# Fitting a helical minibinder to MraZ

How can a small protein grip a surface where charged and greasy groups sit side by side? This site on the transcriptional regulator MraZ, from Yersinia pestis bv. Antiqua, consists of a helix and neighboring strands and loops that mix acidic, basic, amide and hydrophobic side chains. Covering nonpolar surface generally helps binding, while taking water from a polar group has a cost unless the binder supplies a new partner. All structures and binding changes described here are computed predictions, not laboratory observations.

Target sequence: MFRGATMVNLDSKGRLAVPTRYRESLNEESQGQMVCTIDLHQPCLLLYPLPEWEIIEQKLSRLSSMNPAERRVQRLLLGHASECQMDGAGRLLIAGTLRQHAGLNKEVMLVGQFNKFELWDEQTWYQQVKDDIDAEQSTQEPLSERLQGLSL

Starting binder sequence: GPEAAERLARELDAEIQRVLAGLQEAHRLPDEEALKRYEELLRALEDVIRRVRESPSPHSPKFRSIAMNAQYVKNNIQNIYEDVEEEYRASQ

The two are predicted to dock like this:
Amino acid sequence: MFRGATMVNLDSKGRLAVPTRYRESLNEESQGQMVCTIDLHQPCLLLYPLPEWEIIEQKLSRLSSMNPAERRVQRLLLGHASECQMDGAGRLLIAGTLRQHAGLNKEVMLVGQFNKFELWDEQTWYQQVKDDIDAEQSTQEPLSERLQGLSL
Amino acid sequence: GPEAAERLARELDAEIQRVLAGLQEAHRLPDEEALKRYEELLRALEDVIRRVRESPSPHSPKFRSIAMNAQYVKNNIQNIYEDVEEEYRASQ
Repeated sequence: MFRGATMVNLDSKGRLAVPTRYRESLNEESQGQMVCTIDLHQPCLLLYPLPEWEIIEQKLSRLSSMNPAERRVQRLLLGHASECQMDGAGRLLIAGTLRQHAGLNKEVMLVGQFNKFELWDEQTWYQQVKDDIDAEQSTQEPLSERLQGLSL
Repeated sequence: GPEAAERLARELDAEIQRVLAGLQEAHRLPDEEALKRYEELLRALEDVIRRVRESPSPHSPKFRSIAMNAQYVKNNIQNIYEDVEEEYRASQ
């Protein structure tokens, strides 16, 4: 389970160092093989260990190419997918087109999300957090049934 | 009154935005200078949190949002500060 947010720096070649706490599990799970793609709705990247990505691919393969919306999702997620390999120093190269899509500068937030990571520009991440907190403090938003049942 | 609370809330939100801009600038400074700027930004966020606490309606949705945002940014800057300080001391 990946959780929490850590700021990492991209080097001049577009590589980031995976935090040390994740390296052993990523090597065990996937031999350091990762897949990076765009998020459909947020200005961030999704970064999966290869076995987790393969589960996503299976789900996408079940979508109908005859359905324009489903085909569009396939094009966006598969068409932007970039394989990356963690090197001996624990670094991953993030493709330039993906960095441009997410508007990544040098400072990047690596956000754990259960079985994957999100990569956000640091400033964009703080704006997203502000928007999330503002929305959660609003008296106007009803809770979903699953949230109503959640004991915290 | 309500108008004064709204002005305070806008002022405090603006202060958080100034801290975020200052953080972006601090990242470009040499480590020793960056550490001094991080300390200034941390103090500014502490001041925001204190001013929410001392406001007439510290538990209103808006002021709670401001305090939570300030605390989140403060926690992240504190983590950055500790990382940079450790690296800087190791290089001395």

The 92-residue binder meets MraZ through helices 1 and 3. Substitutions always belong to the binder, and residues numbered above 100 always belong to the target. Each candidate is made from, and compared with, the current lead, initially the starting design.

## The edges of the interface

Candidate 1. Binder D13 grazes target K130, R28 forms a salt bridge with E107, and I80 rests on target M7. What follows from D13Y, R28H and I80L?

Result: The candidate scores far below the current lead, and no reliable bound arrangement emerges. Histidine is shorter than arginine and mostly uncharged, so losing the salt bridge may contribute, but the three effects cannot be separated.

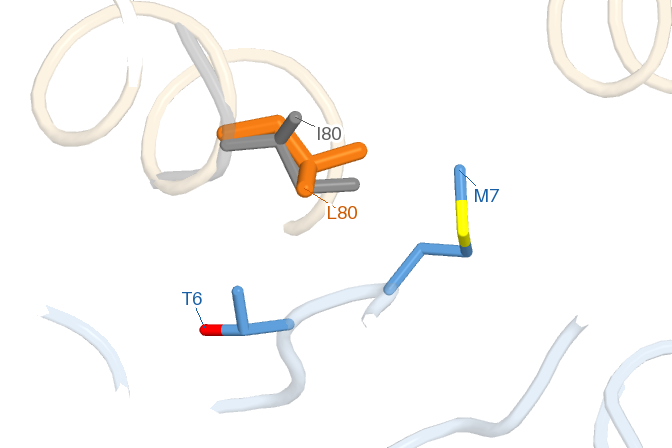
I80L near target T6 and M7, with the old binder laid onto the new pose, the old side chain gray, the new one orange and target residues blue. Here and below, any dashes link polar atoms that lie close in one sampled model; some don't hold up in repeat predictions, and the text doesn't count them.

Candidate 2. Binder Q24 lies against target Q123, and N69 against K130. How do Q24R and N69F fare?

Result: The pair is predicted to be neutral and is not kept. R24 adds contact with E107 and a salt bridge to E122, while F69 spreads over Y126, V129, K130 and I133. Helix 1 contacts also shift: L20 loses its backbone hydrogen bond to Q123, L23 leaves Y126 and H27 leaves E107. Gains and losses may cancel.

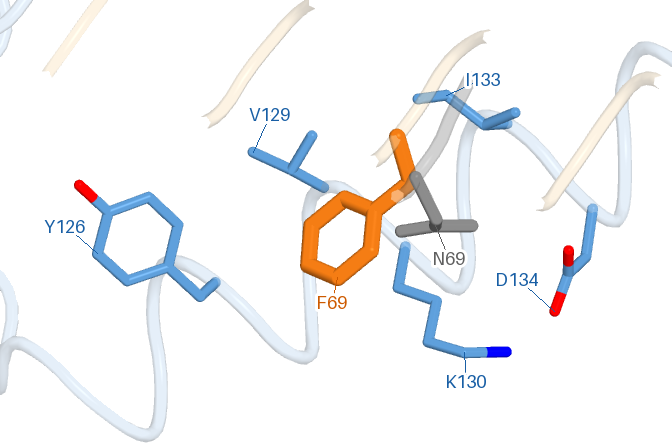
N69F with target Y126, V129, K130 and I133.

Candidate 3. Near the start of helix 3, P61 touches target Q137 and R64 hydrogen bonds to it. What do P61Y and R64H do?

Result: They are predicted to be strongly deleterious. Y61 reaches Q137 and S138, and H64 still touches Q137 but without the hydrogen bond. That loss, or removing a proline suited to the start of a helix, could outweigh the added contact.

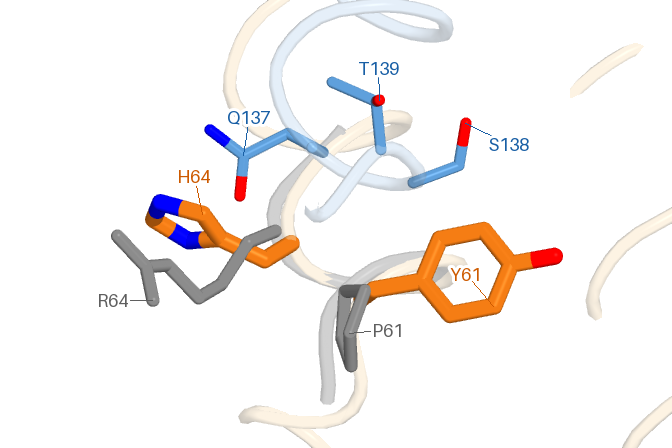
P61Y and R64H beside target Q137, S138 and T139.

Candidate 4. Binder Q17 only skims target Q127 and K130, while N69 leans on K130. Where do Q17W and N69V place the design?

Result: It scores about level with the current lead, which stays. W17 settles against Q127 and K130, V69 meets K130 and I133, and binder D13 gains a salt bridge to K130, although Q24 leaves Q123. Added contact alone evidently does not ensure better predicted binding.

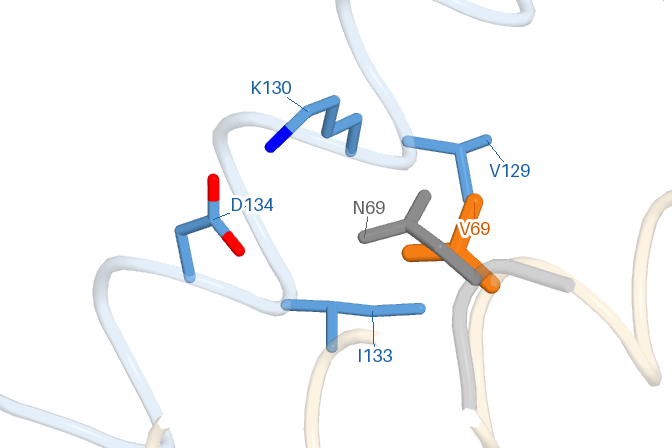
N69V with target V129, K130, I133 and D134.

## The surface around target E122 and Y126

Candidate 5. Binder H27 sits against target M7, E107 and E122, hydrogen bonding to E122. Y72 covers Y126 and V129 and hydrogen bonds to W125. What is the effect of H27W with Y72M?

Result: A large drop puts this candidate below the current lead, with no dependable placement on MraZ. Tryptophan may be too bulky for the histidine's space, and methionine lacks tyrosine's ring and hydroxyl. Either could be responsible.

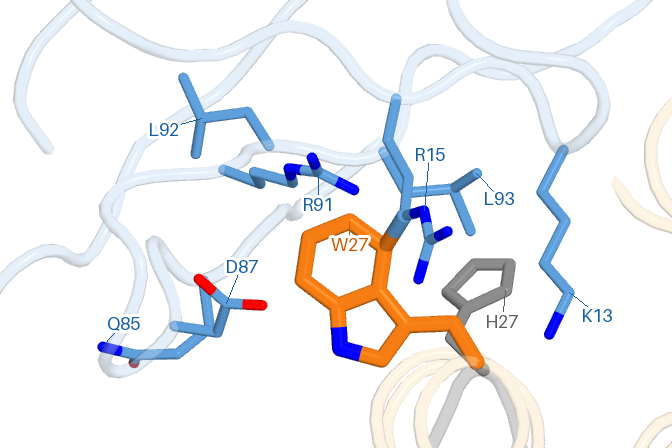
H27W with target K13, R15, Q85, D87 and R91, the old binder laid onto the new pose.

Candidate 6. Binder L20 touches target Y126 and makes a backbone hydrogen bond to Q123, while H27 bonds to E122. How does helix 1 respond to L20T and H27N?

Result: The combination is predicted to be highly deleterious, and its binding position is uncertain. Both replacements are smaller, so they may leave the interface poorly filled. Threonine also favors helices less than leucine does.

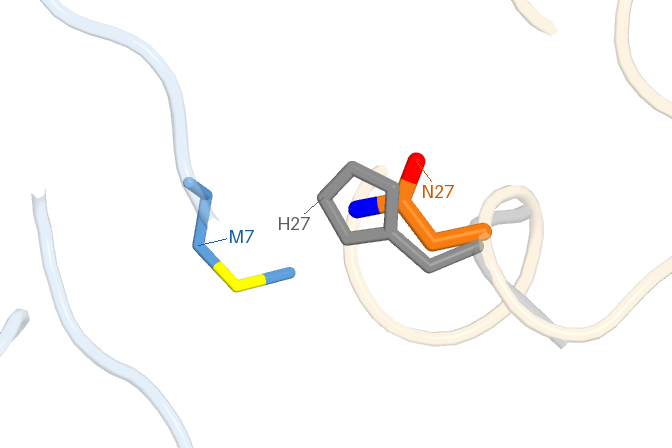
H27N near target M7, with the old binder superimposed on the new pose.

Candidate 7. Binder L23 contacts target Y126, M68 contacts I133 and Q137, and Y72 engages W125, Y126 and V129. What comes of L23H, M68I and Y72S?

Result: This design scores far below the current lead and yields no trustworthy complex. Serine cannot reproduce tyrosine's reach or broad surface, a plausible cause, though none of these substitutions is tested alone.

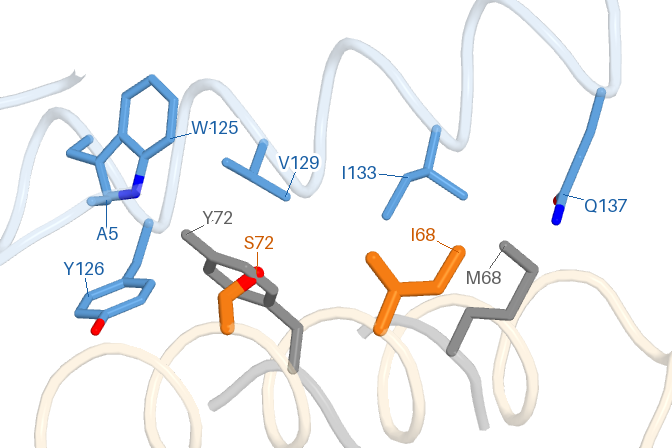
Y72S and M68I with target W125, Y126, V129, I133 and Q137.

Candidate 8. With binder L23 on target Y126, P61 on Q137, and M68 on I133 and Q137, what do L23I, P61Y and M68H bring?

Result: The prediction is strongly deleterious, with the docking unresolved. P61Y also appears in candidate 3, which makes it a suspect, but putting polar histidine beside nonpolar I133 could matter too.

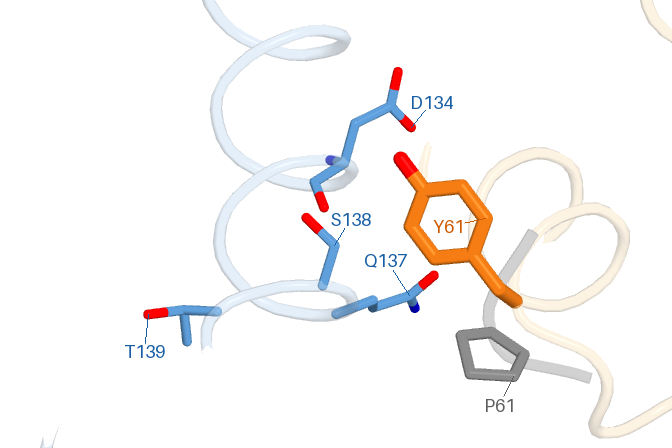
P61Y near target D134, Q137, S138 and T139.

Candidate 9. Binder L20 and L23 both lie on target Y126, and Q24 on Q123. What happens with L20G, L23E and Q24L?

Result: The candidate scores far below the current lead and cannot be placed with confidence. Glycine removes a side chain and tends to loosen helices, while glutamate puts charge in place of hydrocarbon. Together they probably spoil the surface that covers Y126.

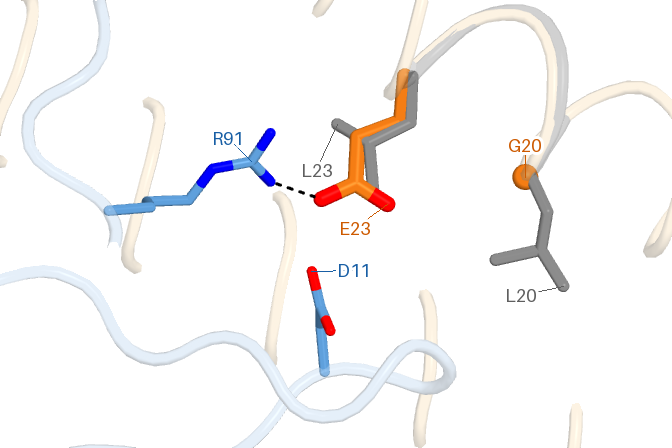
L23E and L20G with target D11 and R91, the old binder laid onto the new pose.

## Helix 3 opposite target I133

Candidate 10. Binder Q17 brushes target Q127 and K130, S65 hydrogen bonds to D134 and touches Q137, and M68 meets I133 and Q137. How do Q17D, S65I and M68P fare?

Result: They are predicted to be very deleterious. D17 makes no lasting contact, I65 touches D134 without a hydrogen bond, and P68 retains only I133. Proline within helix 3 probably strains the backbone, and isoleucine offers the aspartate no polar partner.

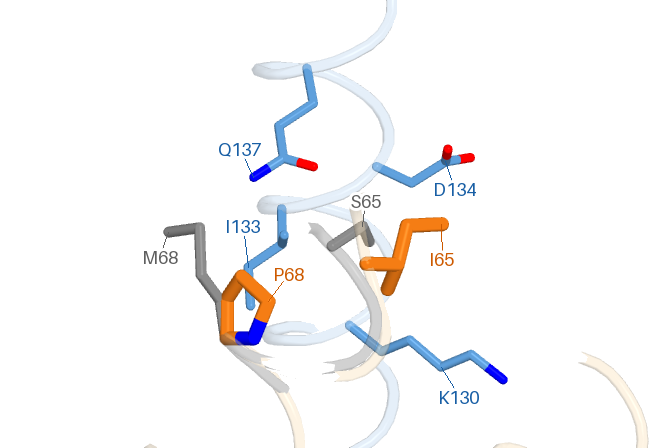
S65I and M68P with target K130, I133, D134 and Q137.

Candidate 11. Binder M68 rests on target I133 and Q137, and its neighbor N69 on K130. What follows from M68I and N69F?

Result: The design scores far above the current lead and replaces it. I68 sits against I133, and F69 spans Y126, V129, K130 and I133. Binder V73 now touches Y126, and N76 hydrogen bonds to it. The phenyl ring plausibly suits this nonpolar patch, which includes lysine's hydrocarbon stem. Yet N69F with Q24R is neutral, so either M68I contributes here or Q24R masks a benefit there.

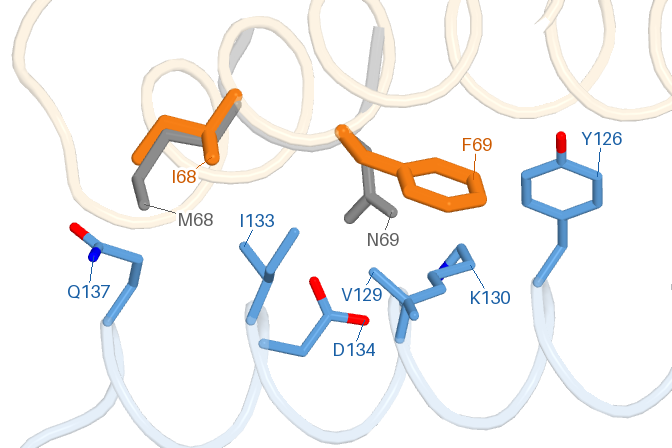
N69F and M68I with target Y126, V129, K130, I133 and Q137.

## The side facing target M7 and Q123

Candidate 12. Binder E6 has no lasting target contact, and Q24 touches Q123. What do E6A and Q24P do?

Result: The pair is predicted to be neutral, so the current lead stands. P24 only grazes E107 and Q123, and binder P61 loses contact with Q137. Tolerance of proline within a helix is surprising, and suggests that the Q24 side chain contributes little.

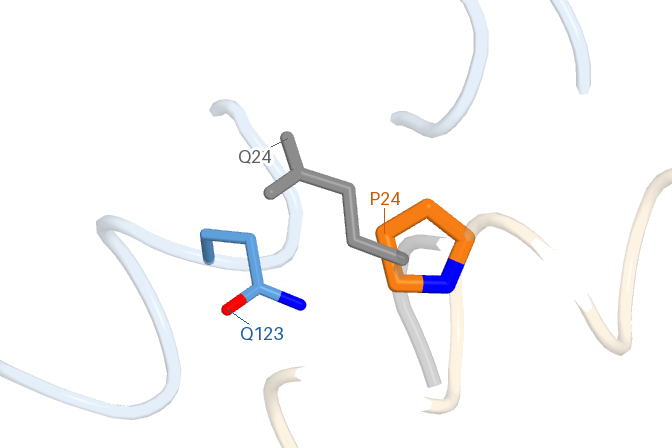
Q24P beside target Q123.

Candidate 13. Binder N76 touches and hydrogen bonds to target Y126, I80 rests on target M7, and E6 lies outside the interface. How do E6A, N76G and I80Q compare?

Result: This candidate scores slightly above the current lead, and all three substitutions are carried forward. G76 hardly reaches Y126, and Q80 hardly reaches target M7. Binder L23 also leaves Y126, and H27 leaves target M7. The contacts do not explain the gain, but those lost appear dispensable.

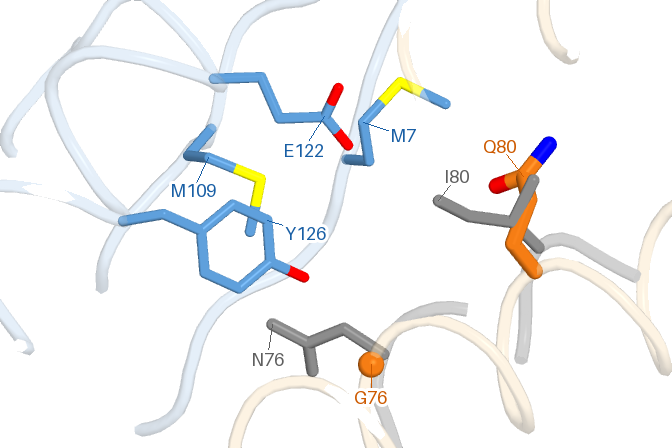
N76G and I80Q with target M7, M109, E122 and Y126.

Candidate 14. Binder H27 now touches target E107 and hydrogen bonds to E122, while S65 lies against D134 and Q137. What is the effect of H27N and S65N?

Result: They are predicted to be strongly deleterious. N27 keeps the E107 contact and the hydrogen bond but no longer fits closely against E122. N65 moves to I133 and Q137, and binder I68 loses a contact with Q137. The histidine ring may matter beyond its hydrogen bond, or the larger residue at 65 may crowd its neighbors.

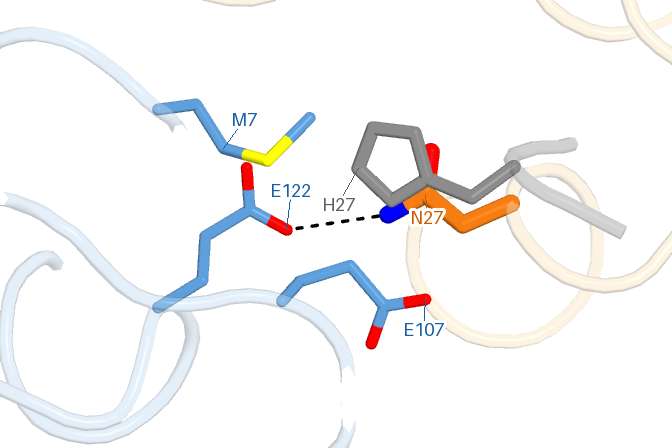
H27N with target M7, E107 and E122.

Candidate 15. Binder H27 hydrogen bonds to target E122 and Y72 to W125, while Q80 skims target M7. Where do H27F, Y72L and Q80I leave the design?

Result: It scores far below the current lead. F27 lies on target M7, V8 and N9, away from the glutamates. L72 keeps Y126 and V129 but loses the bond to W125, and I80 remains marginal. Hydrocarbon alone seems a poor replacement for rings that also hydrogen bond.

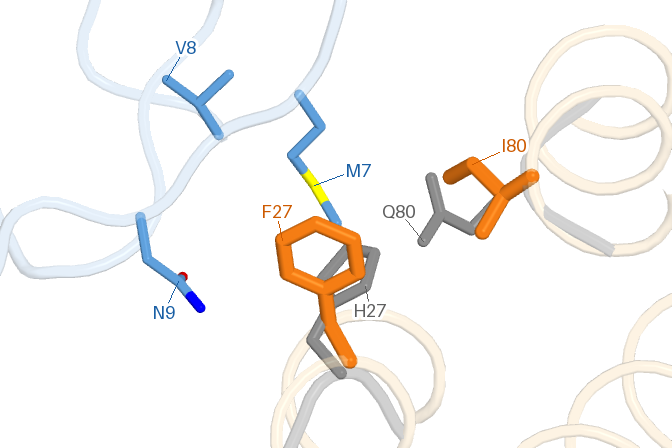
H27F and Q80I near target M7, V8 and N9, with the old binder superimposed on the new pose.

## Along the target helix and away from it

Candidate 16. Binder K62 sits near the like charge of target K130, and F69 covers Y126, V129, K130 and I133. What comes of K62D and F69I?

Result: The prediction is highly deleterious. D62 finds no steady partner, and I69 keeps K130 and I133 but misses Y126 and V129. Lost ring coverage probably outweighs any relief of repulsion, even with a new salt bridge from binder D13 to K130.

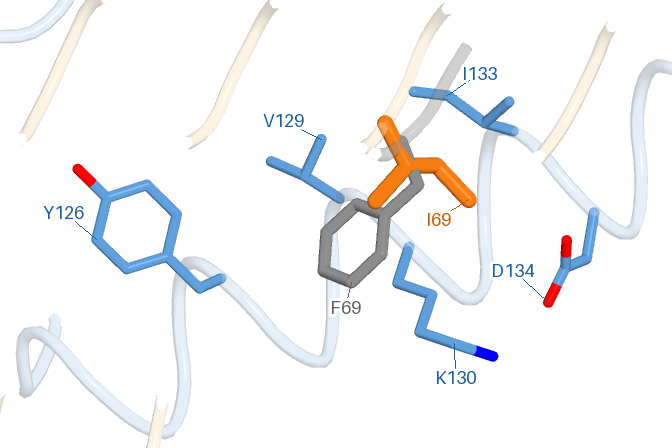
F69I with target Y126, V129, K130 and I133.

Candidate 17. Binder L20 rests on target Y126 and has a backbone hydrogen bond to Q123, while R64 hydrogen bonds to Q137. How do L20S and R64T fare?

Result: The candidate scores below the current lead. S20 and T64 only brush Q123 and Q137, respectively, and the salt bridge from binder R28 to E107 disappears. Both side chains are probably too short, and a new hydrogen bond from binder Q24 to Q123 does not compensate.

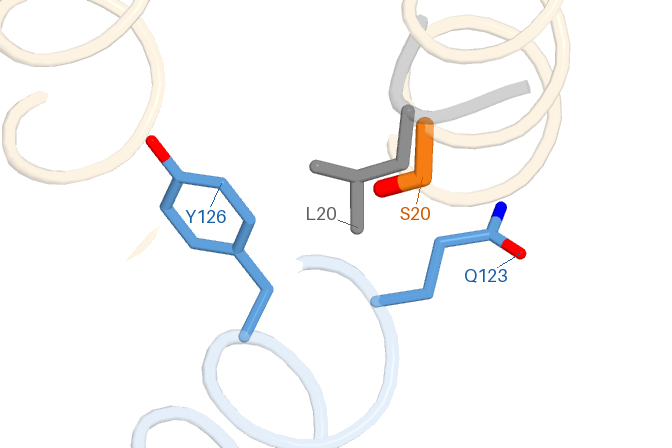
L20S beside target Q123 and Y126.

Candidate 18. Neither V52 in binder helix 2 nor N79 in helix 3 makes sustained contact with MraZ. What do V52A and N79Q do?

Result: They are predicted to be slightly beneficial, and this design becomes the current lead. Neither new residue engages the target, so contacts offer no explanation. Alanine and glutamine favor helices more than the residues they replace, which might help.

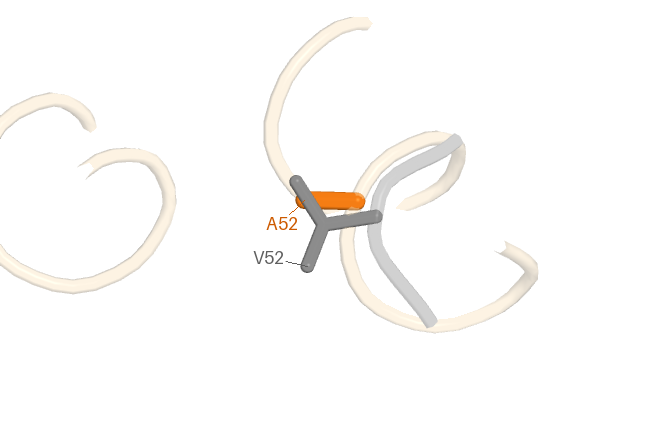
V52A, with no target residue close enough to be drawn.

Candidate 19. Binder Q24 lies against target Q123, and Q80 grazes target M7. What follows from Q24K and Q80I?

Result: The design scores about level with the current lead and is not adopted. K24 keeps Q123 and I80 regains close contact with target M7, while binder L23 gains E122 and S65 loses D134. Positions 24 and 80 again appear tolerant.

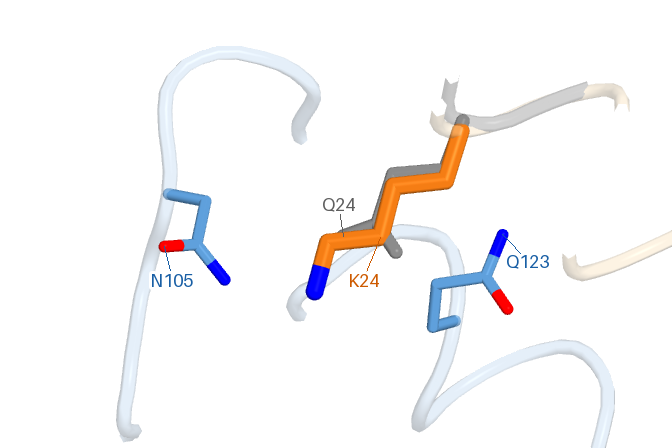
Q24K near target N105 and Q123.

## The interface as a whole

The best design is candidate 18, which carries E6A, V52A, M68I, N69F, N76G, N79Q and I80Q. It scores far above the starting design, and its interface is predicted with confidence.

Final binder sequence: GPEAAARLARELDAEIQRVLAGLQEAHRLPDEEALKRYEELLRALEDVIRRARESPSPHSPKFRSIAIFAQYVKNGIQQQYEDVEEEYRASQ

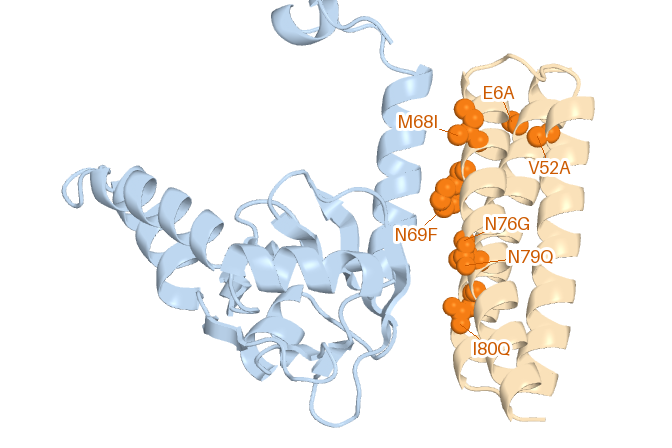
The final complex, with the target pale blue, the binder pale orange and side chains that differ from the start shown as orange spheres.

The predictions favor a hydrophobic center over target Y126, V129, the stem of K130 and I133. The binder supplies it with phenylalanine at 69 paired with isoleucine at 68, supported by L20, Y72 and V73. Around this center they favor side chains that combine reach with polar bonding: H27 to target E122, Y72 to W125, R28 to E107 and R64 to Q137. Because every candidate combines substitutions, these individual roles remain inferences.

Binder positions 24 and 80 accept varied side chains, and position 76 can do without its hydrogen bond. The predictions disfavor combinations that shrink L20, replace H27, F69 or Y72, enlarge P61 or S65, or put proline at 68. They favor covering the nonpolar patch while keeping the surrounding polar partners in place, and give little reward for extra contacts at the edges.